# Side-chain replacements in a nanobody designed against a DUF559 domain-containing protein

The starting design was a 126-residue nanobody modelled against a DUF559 domain-containing protein, possibly just one domain of it.

Target sequence: MRANRRKNTGPEITLRRALREAGLSGYRLQWKVPGRPDIAYPGRKVAIFVNGCFWHMCPRCNLPLPRSNQDYWIPKLRRNKERDSEKREALEETGWTVITVWECEIRTEIEAVVGRIAHELDGRSKEL

Starting nanobody: EVQLLESGGGEVQPGGSLRLSCAASGFTISNKLMSWYRQAPGKQREWVSTITREGSAYYAESVKGRFTISRDNAKNTLYLQMSSLRAEDTAVYYCAAAFMRRLPGGTGYRVLKSYWGQGTLVTVKP

Co-folded model of the target and the binder:
Amino acid sequence: MRANRRKNTGPEITLRRALREAGLSGYRLQWKVPGRPDIAYPGRKVAIFVNGCFWHMCPRCNLPLPRSNQDYWIPKLRRNKERDSEKREALEETGWTVITVWECEIRTEIEAVVGRIAHELDGRSKEL
Amino acid sequence: EVQLLESGGGEVQPGGSLRLSCAASGFTISNKLMSWYRQAPGKQREWVSTITREGSAYYAESVKGRFTISRDNAKNTLYLQMSSLRAEDTAVYYCAAAFMRRLPGGTGYRVLKSYWGQGTLVTVKP
């Protein structure tokens, strides 16, 4: 009944700062496209989703499901995973590149995250 | 002169294996972030795998468990070992390098340059 989406989380703020420091500023927030990505580069059609590891069932962390109240948690987590796929597909159908960044990656591998985003931004410009 | 040259592509039956190579020249791969991307005909290029300077490997969900990224610093060569290949793995595979520098006095990185290879075609027969 609730499942309120959180905005401006610590990982999101950390990623945005890293992007600005990297020279990859010029992104927009709350850009109105399918899925409402956390960070968007509209001119290059690159969308970035910053996913919490528990709520989006991060394949890197492989966190255990909650032991209690599973009738509540299992459908909610499964629906979040389904929504993630739906958002990605909708964006890709309109020519967007979708990058998922996990909070654990932001904490432990920010260099790799920034490098991957940079590659996607650079590669988009070469199509022209 | 920085160059990345992919090789090892070809035709393979479903379930088969291939090893892609990316020979680097003009720089040392051991201290760079190295990645593989692929682009199927008529589709957008997609990320496949990344190996960090420290050797940590990351994979797209669609290839996890089937592909292994590795490198040989002595040969200055990046590898992608592909197994259990499927028709949807048919694509041109690209090697990529990111040149980055840690910012003085901070925890951030500046992206200096990124480089791409020319690609090698992998065809998995229907």

The structures and binding effects described here, however plausible, were predicted rather than measured. Residues are numbered sequentially along each chain, without an antibody numbering scheme.

The nanobody lay along the target's helix from I110 to R124. Its Y37, A96, A98 and W116 gathered around target H119, while its L33 and M100 met the helix nearer the beginning. CDR3 also reached a second helix, where binder Y109 and V111 made backbone hydrogen bonds with target A22. CDR2 faced the target's charged R60, E109 and E111. Each round was built on and compared with the best design so far, the incumbent.

## Round 1: A98→E and L103→H

With A98→E and L103→H, both in CDR3, predicted affinity fell sharply. A98 had rested against target H119 and hydrogen-bonded to it through the backbone, while L103 had touched target E21. The variant could not be placed reliably on the target. A charge in the crowded surroundings of the histidine may have been costly, but this round did not separate the two replacements.

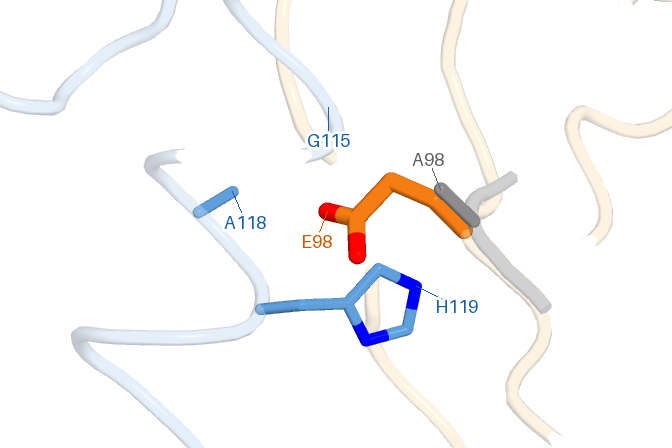
A98→E beside target G115, A118 and H119, with the old side chain gray, the new one orange and target residues blue. In every panel, a dashed line is a polar contact in that particular model; some don't hold up in repeat predictions, and the text doesn't count them.

## Round 2: L33→D and R110→K

In the modelled complex, the variant carrying L33→D in CDR1 and R110→K in CDR3 bound far less favorably than the incumbent. L33 had leaned on target A112, and R110 on target A22. No dependable pose emerged. Aspartate is a poor substitute for leucine against a nonpolar surface, though either replacement could have contributed.

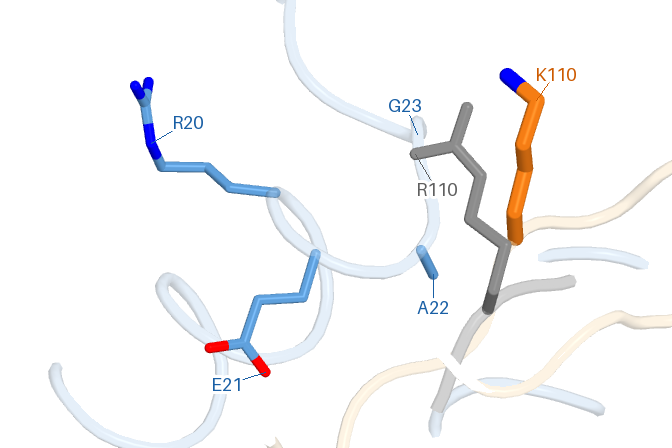
R110→K near target R20, E21, A22 and G23.

## Round 3: R110→N

The computed effect of R110→N alone on binding was strongly negative. The position of the nanobody again became uncertain, leaving no new contacts to inspect. Arginine's long aliphatic stem may have covered target A22 in a way that the short, polar asparagine could not.

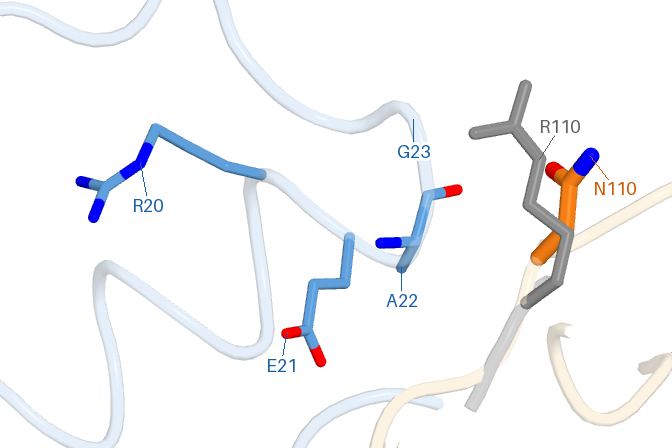
R110→N beside the target stretch from R20 to G23.

## Round 4: Y58→N

The Y58→N variant, altered in CDR2, showed improved predicted binding and became the incumbent. Tyrosine had lain against target R60 and E109 and hydrogen-bonded to the glutamate, whereas asparagine bonded to the arginine.

Elsewhere, binder L33 gained contact with target G115, binder T52 met target A112, and binder R45 bonded to the backbone of target H119. A smaller polar residue at this charged edge may have let the nanobody settle closer to the helix.

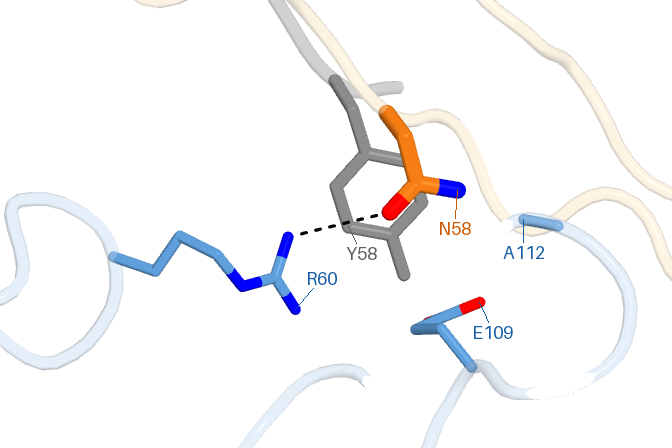
Y58→N with target R60, E109 and A112.

## Round 5: T50→V

T50→V in CDR2 was predicted to be a wash and was not kept. Threonine and valine have similar shapes, and both only grazed target A112, so the hydroxyl apparently mattered little. Binder Q44 lost its bond to the backbone of target W96, and binder T52 its contact with target A112, without evident cost.

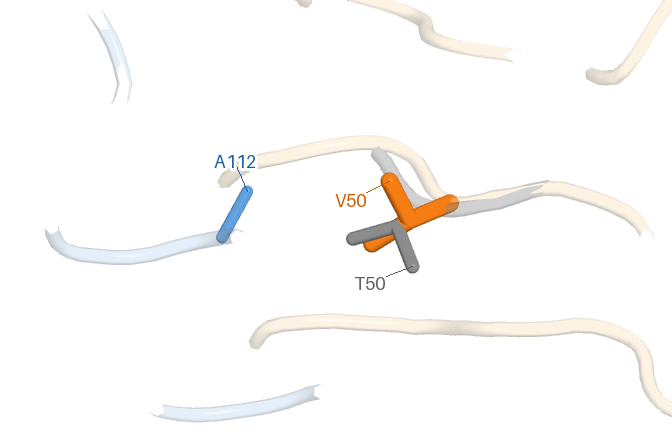
T50→V next to target A112.

## Round 6: L33→K

With L33→K, the nanobody ranked far below the incumbent in predicted binding. This CDR1 leucine had covered target E111 and G115, and the lysine variant had no convincing placement. Glycine leaves a shallow patch on a helix that a hydrophobic side chain can fill. Together with the earlier aspartate variant, the result suggested that charge suited this spot poorly, even with a glutamate nearby.

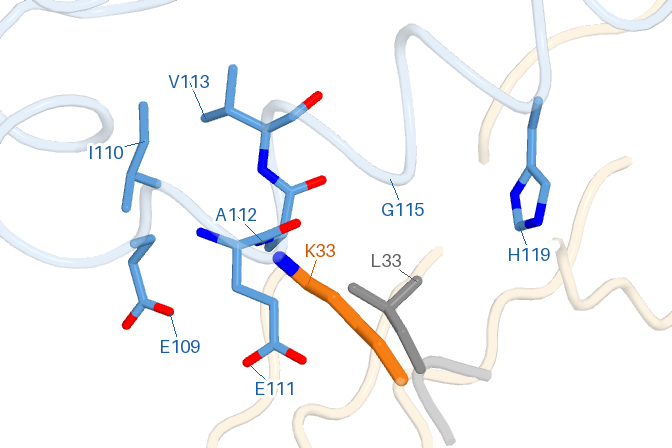
L33→K, with the variant laid onto the earlier design's pose, near target E111, A112 and G115.

## Round 7: S114→V

With S114→V in CDR3, computed affinity increased, and the replacement was carried forward alongside N58. Serine had only brushed target H119 and D122 in the incumbent. Valine packed against both and against target A118, and the backbone of binder Y115 gained a hydrogen bond to target H119.

The added nonpolar coverage seems to have outweighed losses elsewhere, where binder R45 and A98 gave up interactions with target H119, and binder T52 with target A112.

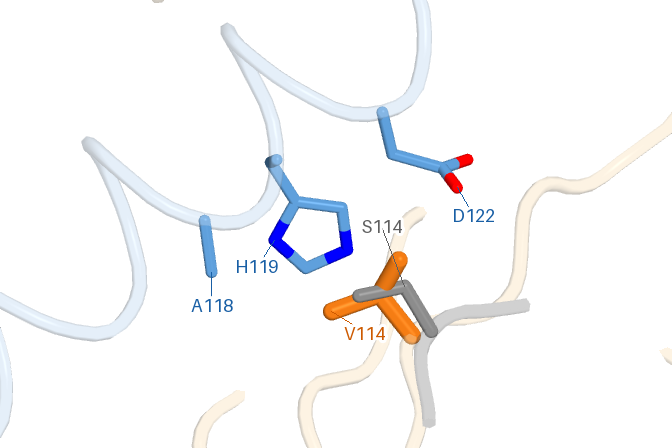
S114→V against target A118, H119 and D122.

## Round 8: R53→K

In the model, the CDR2 variant R53→K bound about as favorably as the incumbent, which stayed in place. Arginine had formed a salt bridge with target E111, a residue the lysine scarcely reached. The bridge probably contributed little overall, as often happens when water competes for both charges.

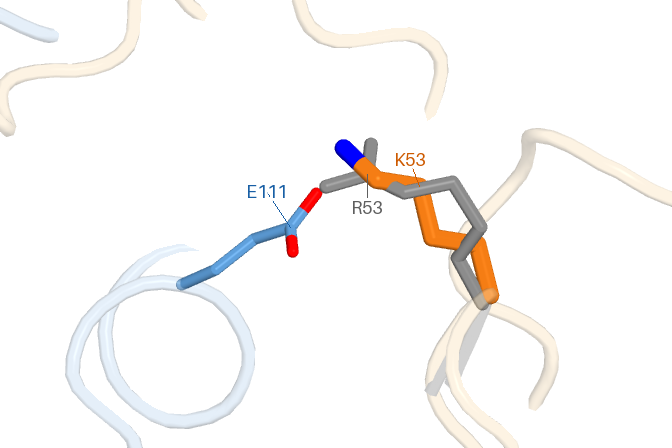
R53→K near target E111.

## Round 9: A98→E

The predicted effect of A98→E by itself on binding was severely negative. Alanine had sat lightly beside target G115 and H119, while glutamate pressed on both and hydrogen-bonded to the histidine. However, binder M100 came away from target V114 and G115, and binder Y115 lost its backbone bond to target H119.

The larger, charged side chain probably disturbed the fit of neighboring CDR3 residues and was costly to strip of water. It could have been enough to explain round 1, leaving the effect of L103→H unknown.

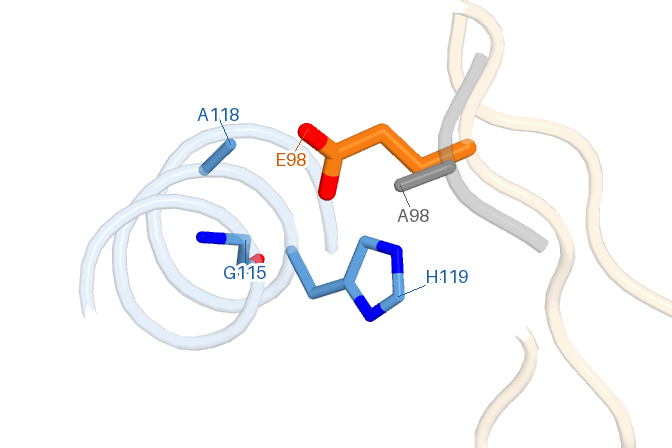
A98→E with target G115, A118 and H119.

## Round 10: Y109→K

The Y109→K variant, changed in CDR3, showed reduced binding in the prediction. Lysine preserved tyrosine's backbone bond with target A22 and its contact with target E111, and added a salt bridge to that glutamate. Binder N58 gained a bond to target E109, while binder M100 left target G115. These contacts did not clearly explain the decline, but an extra ion pair was evidently no guarantee of improvement.

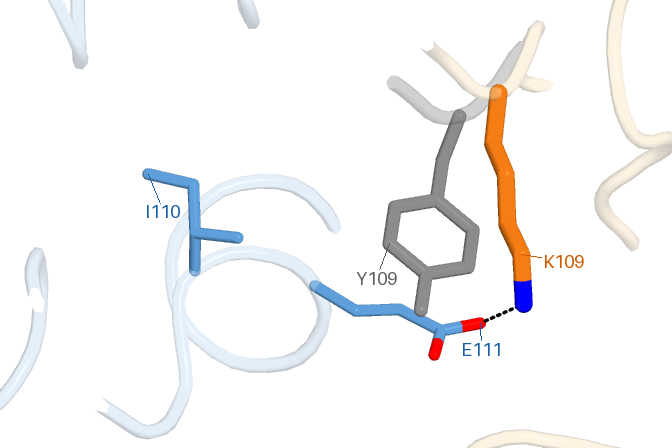
Y109→K beside target I110 and E111.

## Round 11: Y109→A

Y109→A came out about even in predicted binding and was not adopted. Alanine only skimmed target E21, A22 and E111, without tyrosine's backbone bond, and binder M100 again left target G115. Possibly in compensation, binder R102 formed a salt bridge with target E111, and binder N58 bonded to target E109. The ring thus appeared dispensable, so its removal alone could not account for the lysine result.

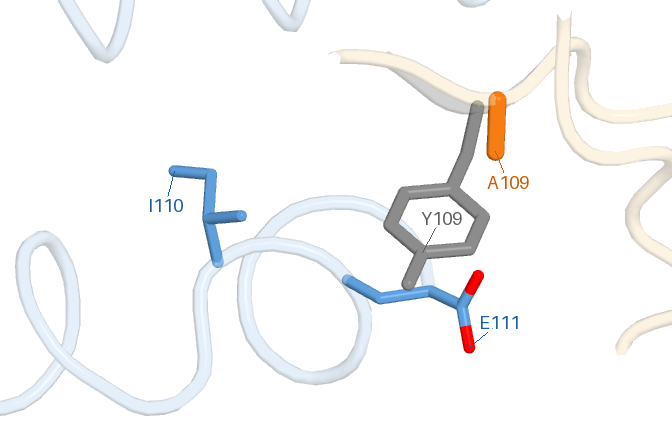
Y109→A beside target I110 and E111.

## Round 12: K32→Y

With K32→Y in CDR1, the nanobody ranked alongside the incumbent in computed binding, and lysine was retained. Neither side chain made lasting contact with the target, which probably explained the tolerance. Binder V114 lost its packing against target A118, and binder Y115 its bond to target H119, with no apparent penalty.

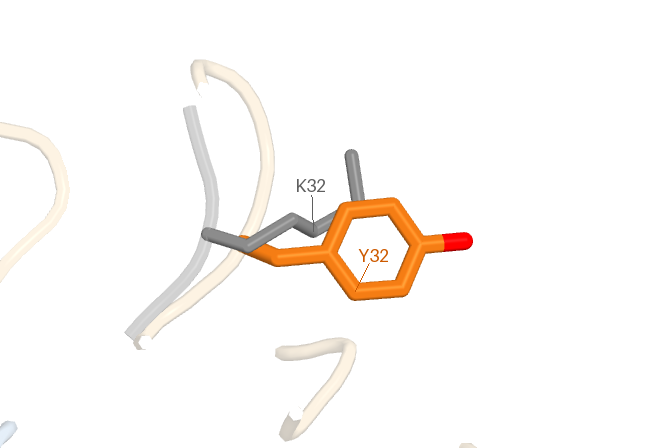
K32→Y, with no target residue close enough to be drawn.

## Round 13: R110→K and V111→Y

With R110→K and V111→Y in CDR3, predicted affinity dropped steeply. Lysine hardly touched target E21 and A22, where arginine had rested on the alanine. Tyrosine kept valine's backbone bond with target A22 and its contact with target A118. It also spread over target A22, V114 and G115 and bonded to the target backbone at E111 and G115.

The wider interface shifted. Binder S35 and Y37 gained hydrogen bonds, but binder L33 left target A112, binder A96 left target H119, and binder S56 lost its bond to target E109. Binder K64 also approached the like-charged target R60. The bulky ring may have pushed the nanobody out of position, although neither replacement was isolated.

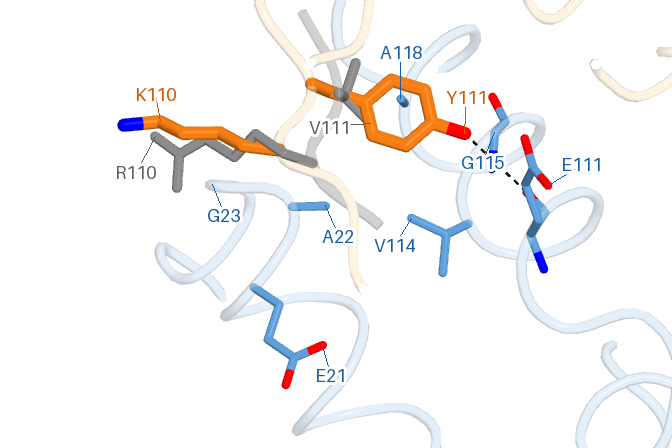
V111→Y and R110→K among target E21, A22, E111, V114, G115 and A118.

## Round 14: N58→Q

In the modelled complex, the N58→Q variant bound about as well as the incumbent, so asparagine stayed. The longer amide exchanged a hydrogen bond to target R60 for bonding and packing with target E109. This edge of CDR2 seemed to accept either amide, whichever charged partner it engaged.

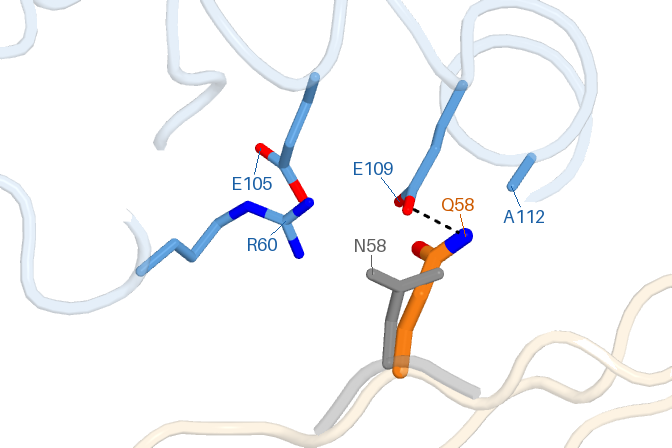
N58→Q with target R60, E105, E109 and A112.

## Round 15: R53→S and A57→L

The combined effect of R53→S and A57→L in CDR2 on predicted binding was positive, and both were carried forward. In place of arginine's salt bridge, serine hydrogen-bonded to target E111 through its side chain and backbone. Position 57 made no steady target contact as either alanine or leucine.

Binder T52 now packed against target E111 and A112, and binder N58 added a bond to target E109. Binder L33 lost contact with target A112, and binder Y115 its bond to target H119. The short serine may have let CDR2 approach more closely, but leucine could also have shaped the loop, so the credit belonged to the pair.

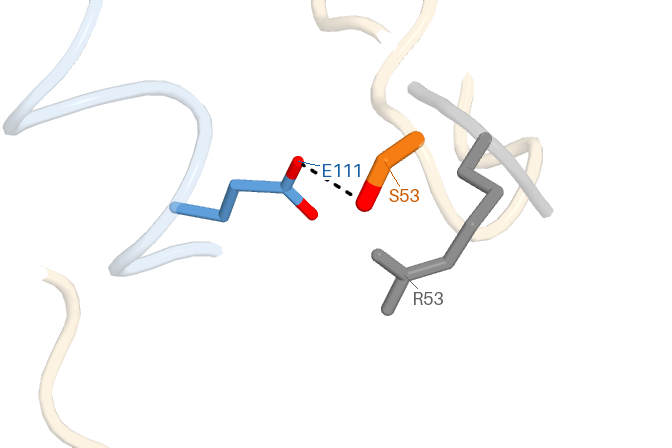
R53→S next to target E111.

## Round 16: V114→I

V114→I in CDR3 was predicted to make little difference, and valine stayed. Both side chains covered target A118, H119 and D122. Binder Y37 gained a hydrogen bond to target H119, while binder M100 lost touch with target G115. Either branched hydrophobic residue seemed sufficient here.

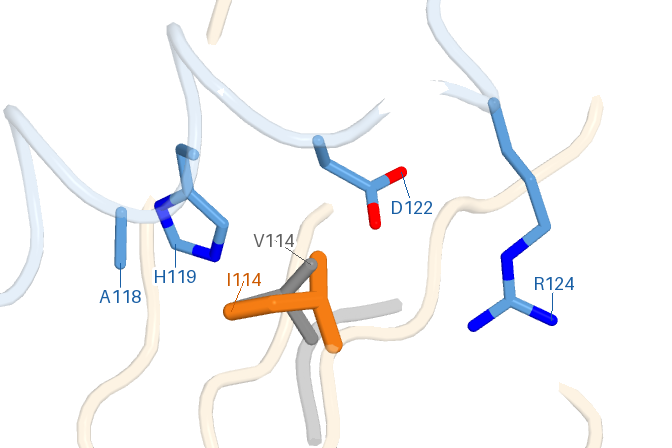
Binder V114→I near target A118, H119, D122 and R124.

## Round 17: V111→W

With V111→W in CDR3, the nanobody ranked below the incumbent in predicted binding. Tryptophan retained the backbone bond with target A22 and the contact with target A118, and added packing against target A22 and L24. Yet binder A96 and A97 lost their hold on target H119. As in the tyrosine variant, a large ring here appeared to gain local contacts at the expense of the fit around the histidine.

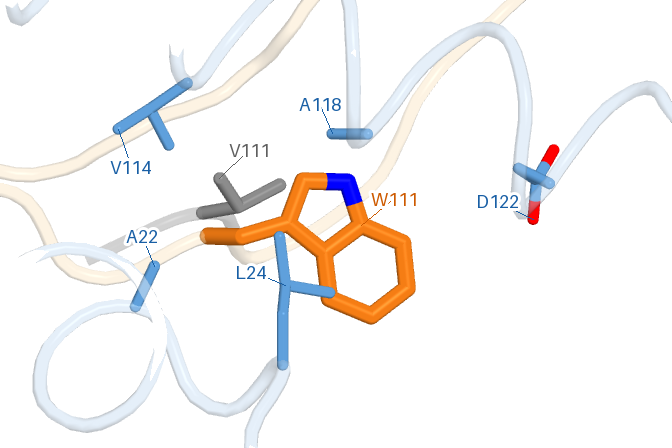
V111→W among target A22, L24, V114, A118 and D122.

## The best design and what the target favored

The best design overall came from round 15 and carried R53→S, A57→L, Y58→N and S114→V. Its predicted binding ranked far above that of the start, and its interface was modelled with confidence.

Final nanobody: EVQLLESGGGEVQPGGSLRLSCAASGFTISNKLMSWYRQAPGKQREWVSTITSEGSLNYAESVKGRFTISRDNAKNTLYLQMSSLRAEDTAVYYCAAAFMRRLPGGTGYRVLKVYWGQGTLVTVKP

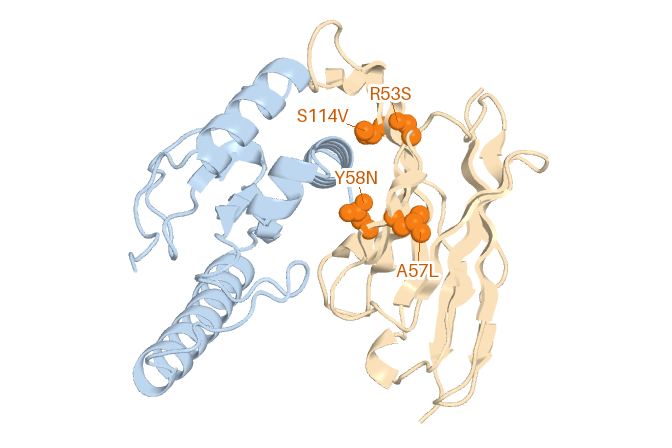
The final complex, with the target pale blue, the binder pale orange and the side chains that differ from the start as orange spheres.

The predictions favored close, largely nonpolar coverage of the target helix from E111 to D122. Binder L33 and M100 covered the area around target G115, binder Y37, A96 and W116 surrounded target H119, and valine or isoleucine at binder position 114 extended that surface. At target A22, the preferred arrangement was binder R110 followed by a compact V111 making a backbone hydrogen bond. In CDR2, the models favored an amide over tyrosine at position 58, and S53 together with L57.

The changes to avoid, on these predictions, were charge at binder position 33, glutamate at 98, lysine at 109, asparagine at 110 and large aromatic rings at 111. Extra salt bridges and local contacts were poor guides, and side chains that let the rest of the nanobody stay seated on the helix generally fared better.